The binder covered a patch of helices, loops and strands on a PIN domain-containing protein from Cyclobacteriaceae. Hydrophobic side chains lay there alongside acidic and basic ones and stretches of accessible backbone.

Target sequence: MRYLLDTHVVLWIAFDDTQISQKARDILLTDDTEIYLSAISIWEICIKYRLGKLDLKNHTPETLVDGFKRNFECRFLDLEFDDAVSFFNLNADHHKDPFDRMLVWQALQHRLCIISNDEKIHAYKDTGLKLIW

The starting design was a helical minibinder of 72 residues: MEKEVKEMIDKLARKLNDEKDYKKIFEFLKKMNDEEFLRAMLPILKERLKKATVLQYRKTRRLIKIVEEVLQ

None of these binders was made or assayed, so every structure and outcome is a computed prediction. Each candidate introduced changes into the running best, which at first was the starting design.

## Candidate 1: L55V

Benchmarked against the running best, L55V ranked lower for predicted binding. Leu55, in the binder's fourth helix, had rested against the target's Ile13, Phe68, Asn71 and Phe72. The shorter valine may have filled this largely hydrophobic pocket poorly, but the variant could not be placed reliably.

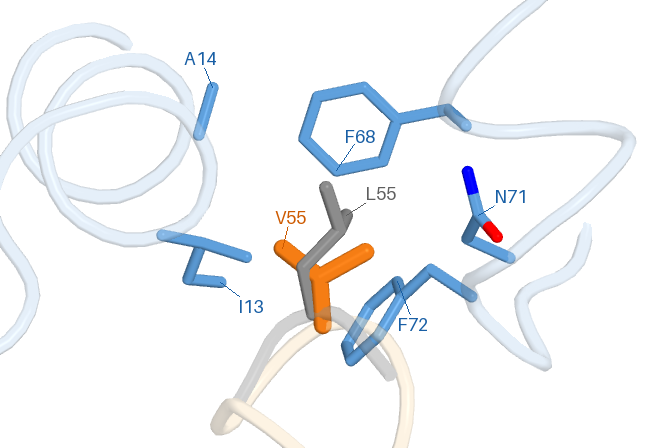
L55V, with the old side chain gray, the new one orange, and target Ile13, Ala14, Phe68, Asn71 and Phe72 blue. In every panel, a dashed line is a polar contact in that particular model; the text goes by what most predictions agree on, which may be fewer bonds.

## Candidate 2: L55R and R62I

All told, the L55R and R62I variant was predicted to bind more weakly, and its position was uncertain. It put a charge at the pocket-facing position and removed binder Arg62, which had formed a salt bridge from the fourth helix to target Glu73. Either could have hurt.

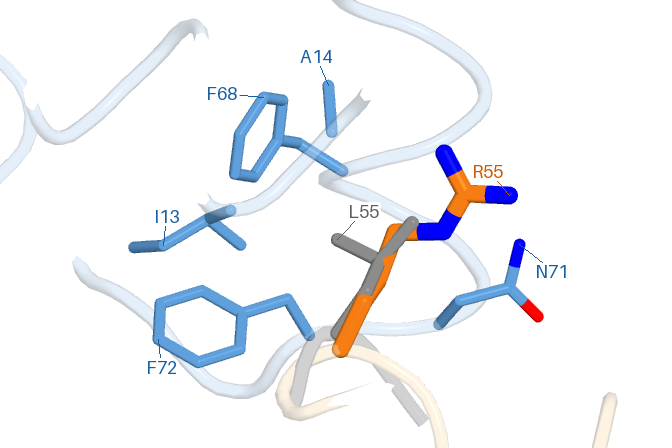
L55R among target Ile13, Ala14, Phe68, Asn71 and Phe72.

## Candidate 3: L55F

The predicted affinity of L55F came out far ahead, making it the running best. Binder Phe55 kept all of leucine's partners and added target Ala14 and Gly67, although binder Val54 lost touch with target Ile13. The larger ring probably filled the pocket better and suited its aromatic lining.

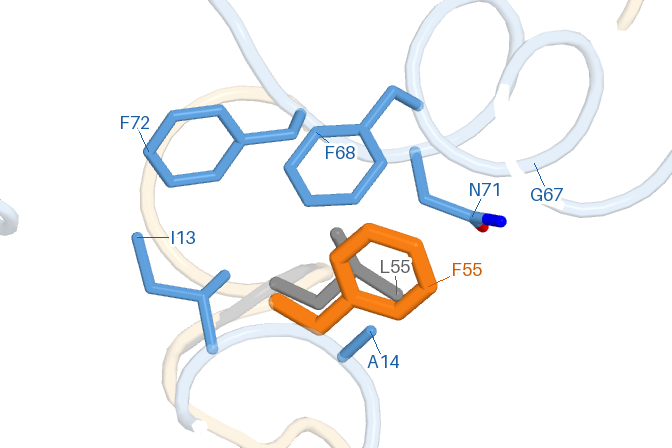
L55F among target Ile13, Ala14, Gly67, Phe68, Asn71 and Phe72.

## Candidate 4: K59R

With K59R, modelled affinity appeared far lower. Binder Lys59, in the fourth helix, had hydrogen-bonded to the backbone of target Lys69 while lying along Asn71, Phe72 and Glu73. Arginine preserves the charge, so its broader tip may have fitted badly, though no dependable complex emerged to show this.

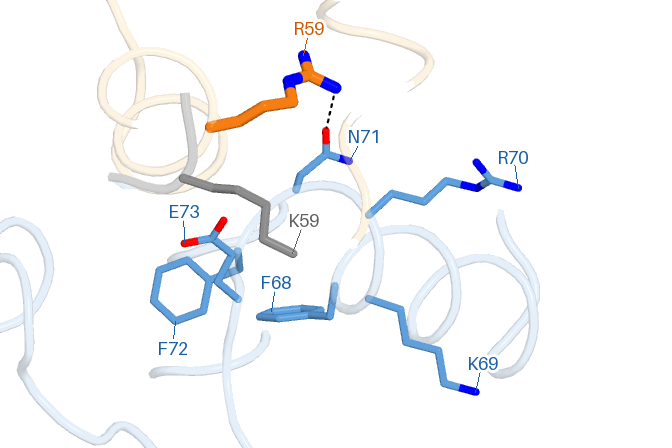
K59R beside target Phe68 through Glu73.

## Candidate 5: D18G and R62L

Set against the running best, D18G with R62L showed far inferior computed binding. Asp18, in a binder loop, had formed a salt bridge with target Arg75, as binder Arg62 had with target Glu73. Neither replacement can pair charges, a plausible cause, although the new contacts were unresolved.

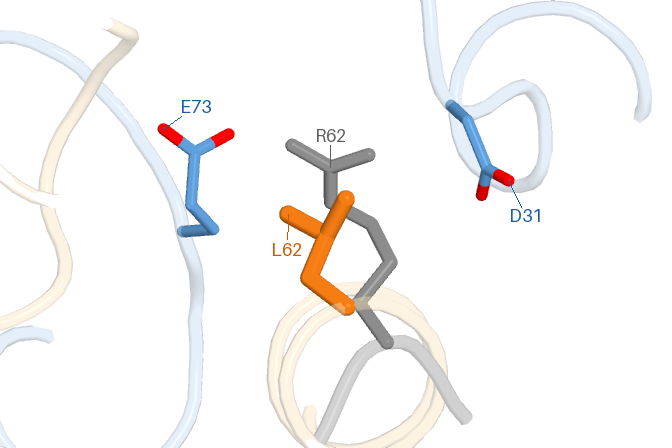
R62L near target Asp31 and Glu73.

## Candidate 6: R62A

R62A was predicted to destabilize the complex greatly, and gave no reliable binding arrangement. This single change isolated binder Arg62, which had reached target Asp31 and Glu73. Those acidic residues seemingly needed the length or positive charge that alanine lacks.

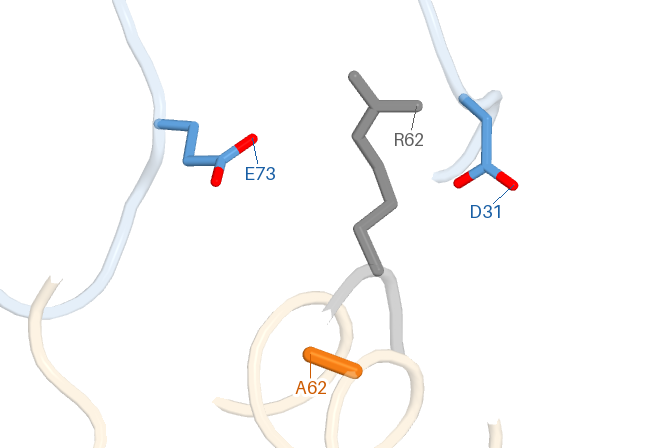
R62A near target Asp31 and Glu73.

## Candidate 7: Q56W and R61W

Q56W with R61W ranked far below the running best for predicted binding. On the binder's fourth helix, Gln56 had touched target Asn71, while Arg61 had hydrogen-bonded to the backbone of target Leu29 and paired with Asp31. Bulky rings or lost polar bonds could have been responsible, but the model was too uncertain to say.

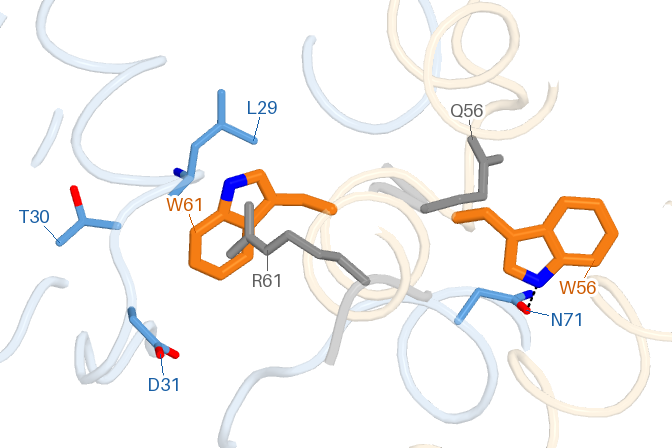
Q56W and R61W with target Leu29, Thr30, Asp31 and Asn71.

## Candidate 8: N17R and V54L

Overall, the N17R and V54L variant was expected to bind more strongly, and it became the running best. Leu54, in the binder's fourth helix, kept valine's backbone hydrogen bond to target Asp17 and its contacts with Arg25 and Leu28, and also reached Ile20 and Leu29. In the binder's loop, Asn17 had only grazed the target, whereas Arg17 lay against target Arg75 despite their like charges. Extra hydrophobic burial was a plausible benefit, but neither change was tried alone.

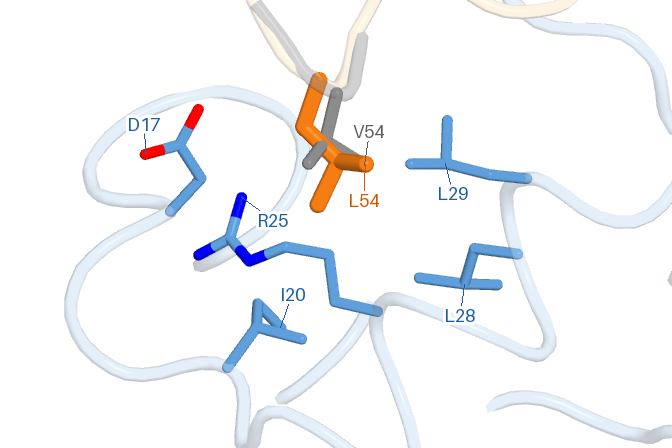
V54L among target Asp17, Ile20, Arg25, Leu28 and Leu29.

## Candidate 9: Y57R

The computed affinity of Y57R came out behind that of the running best. At this fourth-helix position of the binder, both tyrosine and arginine touched target Leu29, so the contacts did not explain the drop. An aromatic face may simply cover a leucine better.

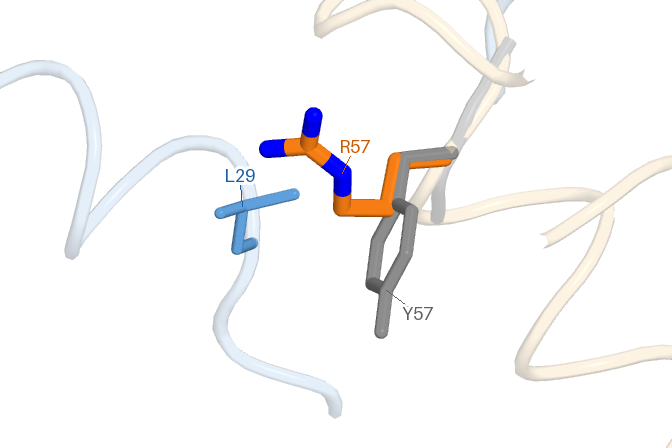
Y57R beside target Leu29.

## Candidate 10: R14E and R58H

Predicted affinity seemed far lower with R14E and R58H, and the binder's placement was doubtful. Arg14, in its first helix, had formed a salt bridge with target Asp66, which glutamate could repel. Arg58, in its fourth, had hydrogen-bonded to the target backbone at Thr30, Asp31 and Thr33 and paired with Glu73. Histidine, shorter and mostly neutral, probably could not sustain that network.

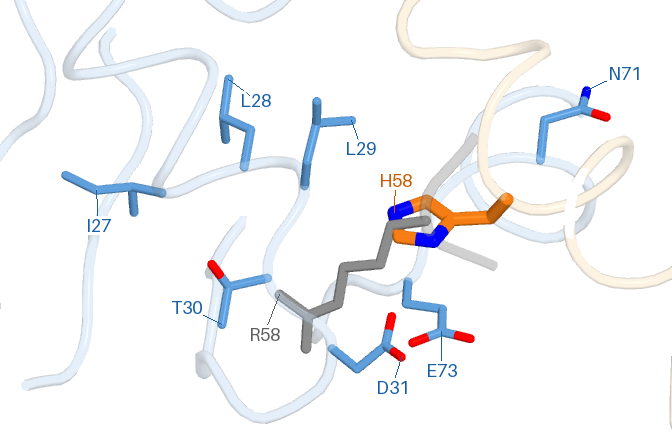
R58H with target Ile27 through Asp31, Asn71 and Glu73.

## Candidate 11: R14Y and L54V

Compared with the running best, R14Y with L54V had inferior modelled binding. Binder Tyr14 touched target Lys69 and Arg70 but traded the Asp66 salt bridge for a hydrogen bond. Binder Val54 no longer reached target Ile20 or Leu29, and binder Arg17 left target Arg75. Any of these losses might have contributed.

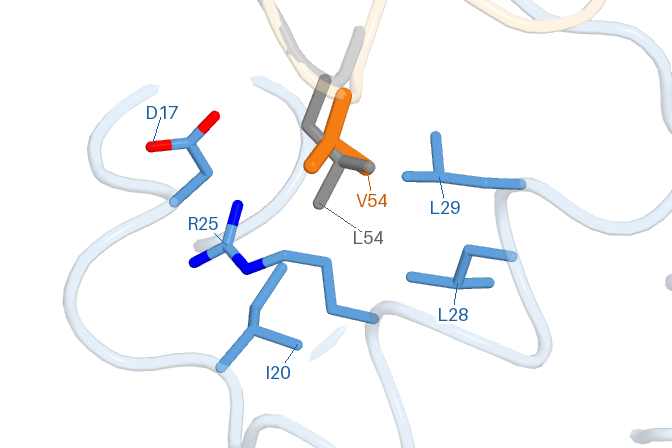
L54V among target Asp17, Ile20, Arg25, Leu28 and Leu29.

## Candidate 12: K20R and R58I

K20R with R58I greatly destabilized the predicted complex, leaving its geometry unclear. Lys20, in the binder's second helix, had merely brushed target Arg75. Suspicion therefore fell on the loss of binder Arg58, whose hydrogen bonds to the target loop isoleucine cannot reproduce, although that change was not isolated.

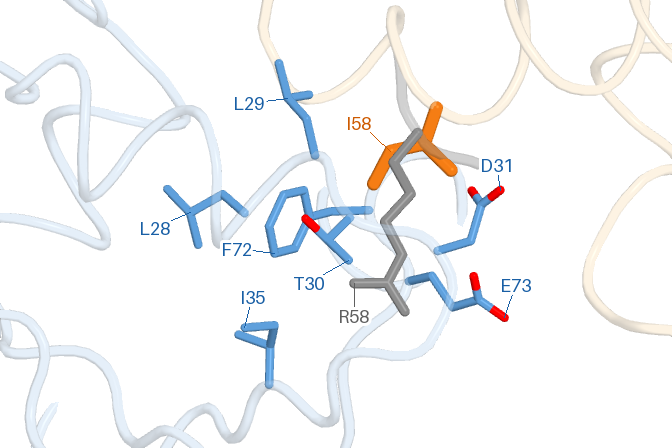
R58I with target Leu28 through Asp31, Ile35, Phe72 and Glu73.

## Candidate 13: A13E and R62Y

Against the running best, A13E with R62Y ranked far lower for computed binding and yielded no trustworthy placement. Ala13, in the binder's first helix, had scarcely met target Lys69 and Arg70. Binder Arg62 by now formed salt bridges with both target Asp31 and Glu73, so neutral tyrosine was the likelier problem.

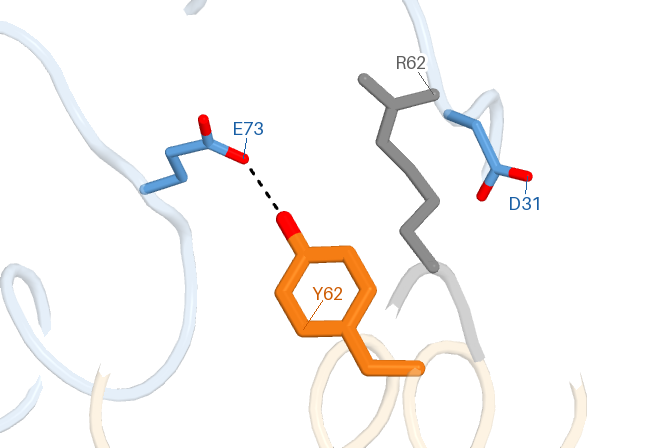
R62Y near target Asp31 and Glu73.

## Candidate 14: D18E and D21E

All told, the D18E and D21E variant was predicted to bind far more weakly. The binder's loop Asp18 and second-helix Asp21 had both paired with target Arg75. Glutamate keeps the charge but adds a methylene group, suggesting that spacing or local binder shape mattered. The new contacts could not be established.

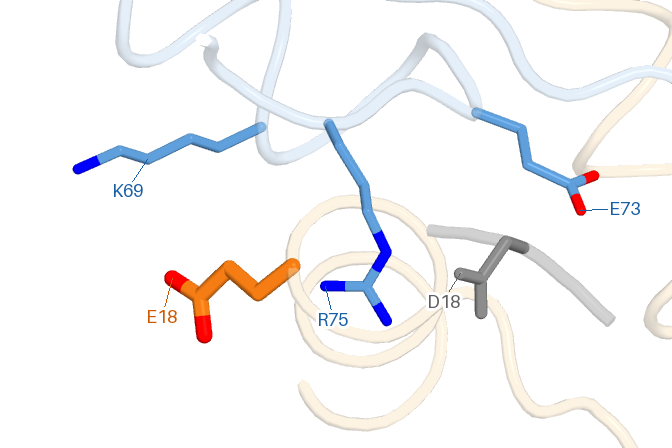
D18E, laid onto the earlier design's pose, with target Lys69, Glu73 and Arg75.

## Candidate 15: R14Y

The predicted affinity of R14Y alone fell behind that of the running best. Binder Tyr14 leaned on target Lys69 and Arg70, but the salt bridge to Asp66 disappeared, as did that between binder Asp21 and target Arg75. The ring's packing apparently did not repay the lost charge pairs.

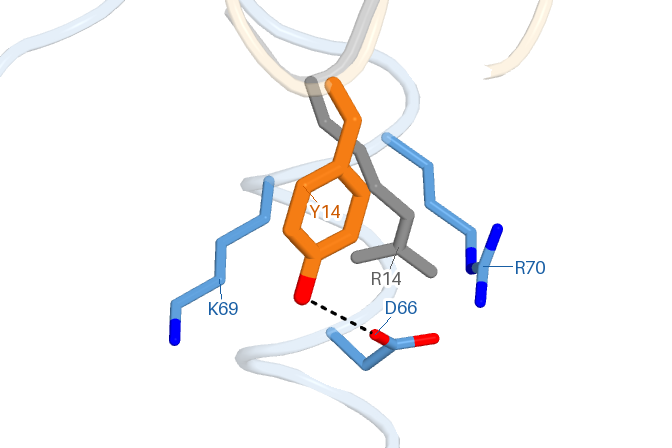
R14Y beside target Asp66, Lys69 and Arg70.

## Candidate 16: K20N

With K20N, modelled affinity appeared about the same, and the running best was retained. Binder Lys20 had only skimmed target Arg75, and asparagine made no lasting contact, as would fit a position contributing little.

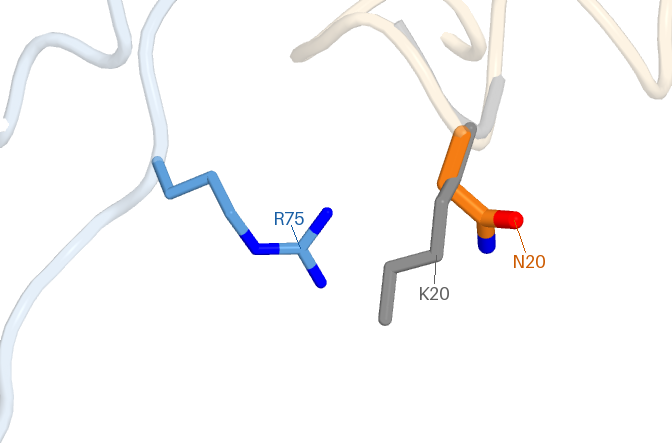
K20N near target Arg75.

## Candidate 17: R14Y and F55L

Set against the running best, R14Y with F55L was far inferior in predicted binding. Binder Tyr14 again lacked the bridge to target Asp66, and binder Leu55 gave up target Ala14 and Gly67. The drop exceeded that for R14Y alone, supporting the value of a ring in the pocket.

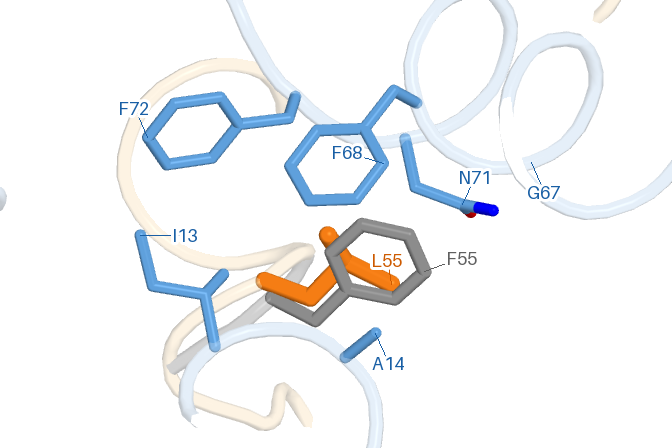
F55L among target Ile13, Ala14, Gly67, Phe68, Asn71 and Phe72.

## Candidate 18: R17N and R62L

R17N with R62L was expected to destabilize the complex severely, and no convincing arrangement emerged. The changes removed the binder arginines that had met target Arg75 and the acidic Asp31 and Glu73, respectively. Judging from R62A, losing binder Arg62 could have sufficed.

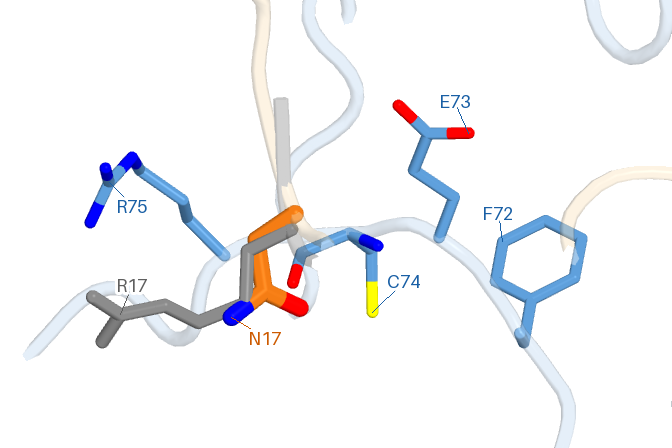
R17N, laid onto the earlier design's pose, with target Phe72 through Arg75.

## The final design

Candidate 8 was the best overall. It carried L55F, N17R and V54L, ranked far above the start for predicted binding, and had a confidently modelled interface.

Final sequence: MEKEVKEMIDKLARKLRDEKDYKKIFEFLKKMNDEEFLRAMLPILKERLKKATLFQYRKTRRLIKIVEEVLQ

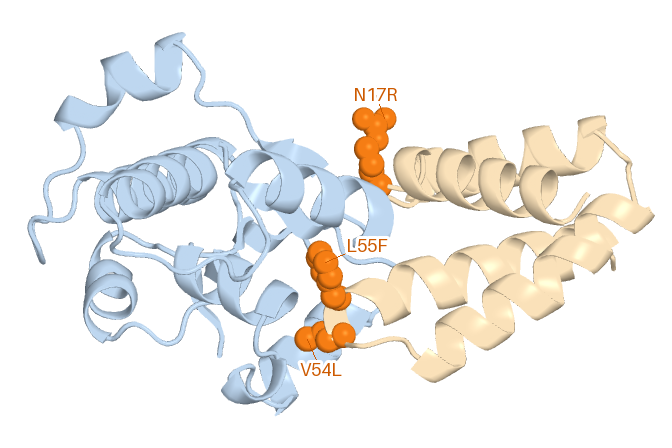
The final complex, with the target pale blue, the binder pale orange and side chains differing from the start as orange spheres.

The predictions favored a fourth helix combining hydrophobic packing with positive charge. Binder position 55 did best with phenylalanine, in the pocket lined by target Ile13, Phe68 and Phe72. Tyrosine was preferred to arginine at 57, lysine to arginine at 59, and arginine at 62 suited the target's Asp31 and Glu73. Binder Leu54, Arg17, Gln56 and the backbone-binding Arg58 and Arg61 also looked worth keeping, though only on the evidence of paired changes.

Outside that helix, the predictions favored binder Arg14 opposite target Asp66, and aspartates at binder positions 18 and 21 opposite target Arg75, while binder position 20 tolerated asparagine. They argued against shrinking the side chain in the pocket, replacing salt bridges with neutral bulk, or treating residues of equal charge as interchangeable.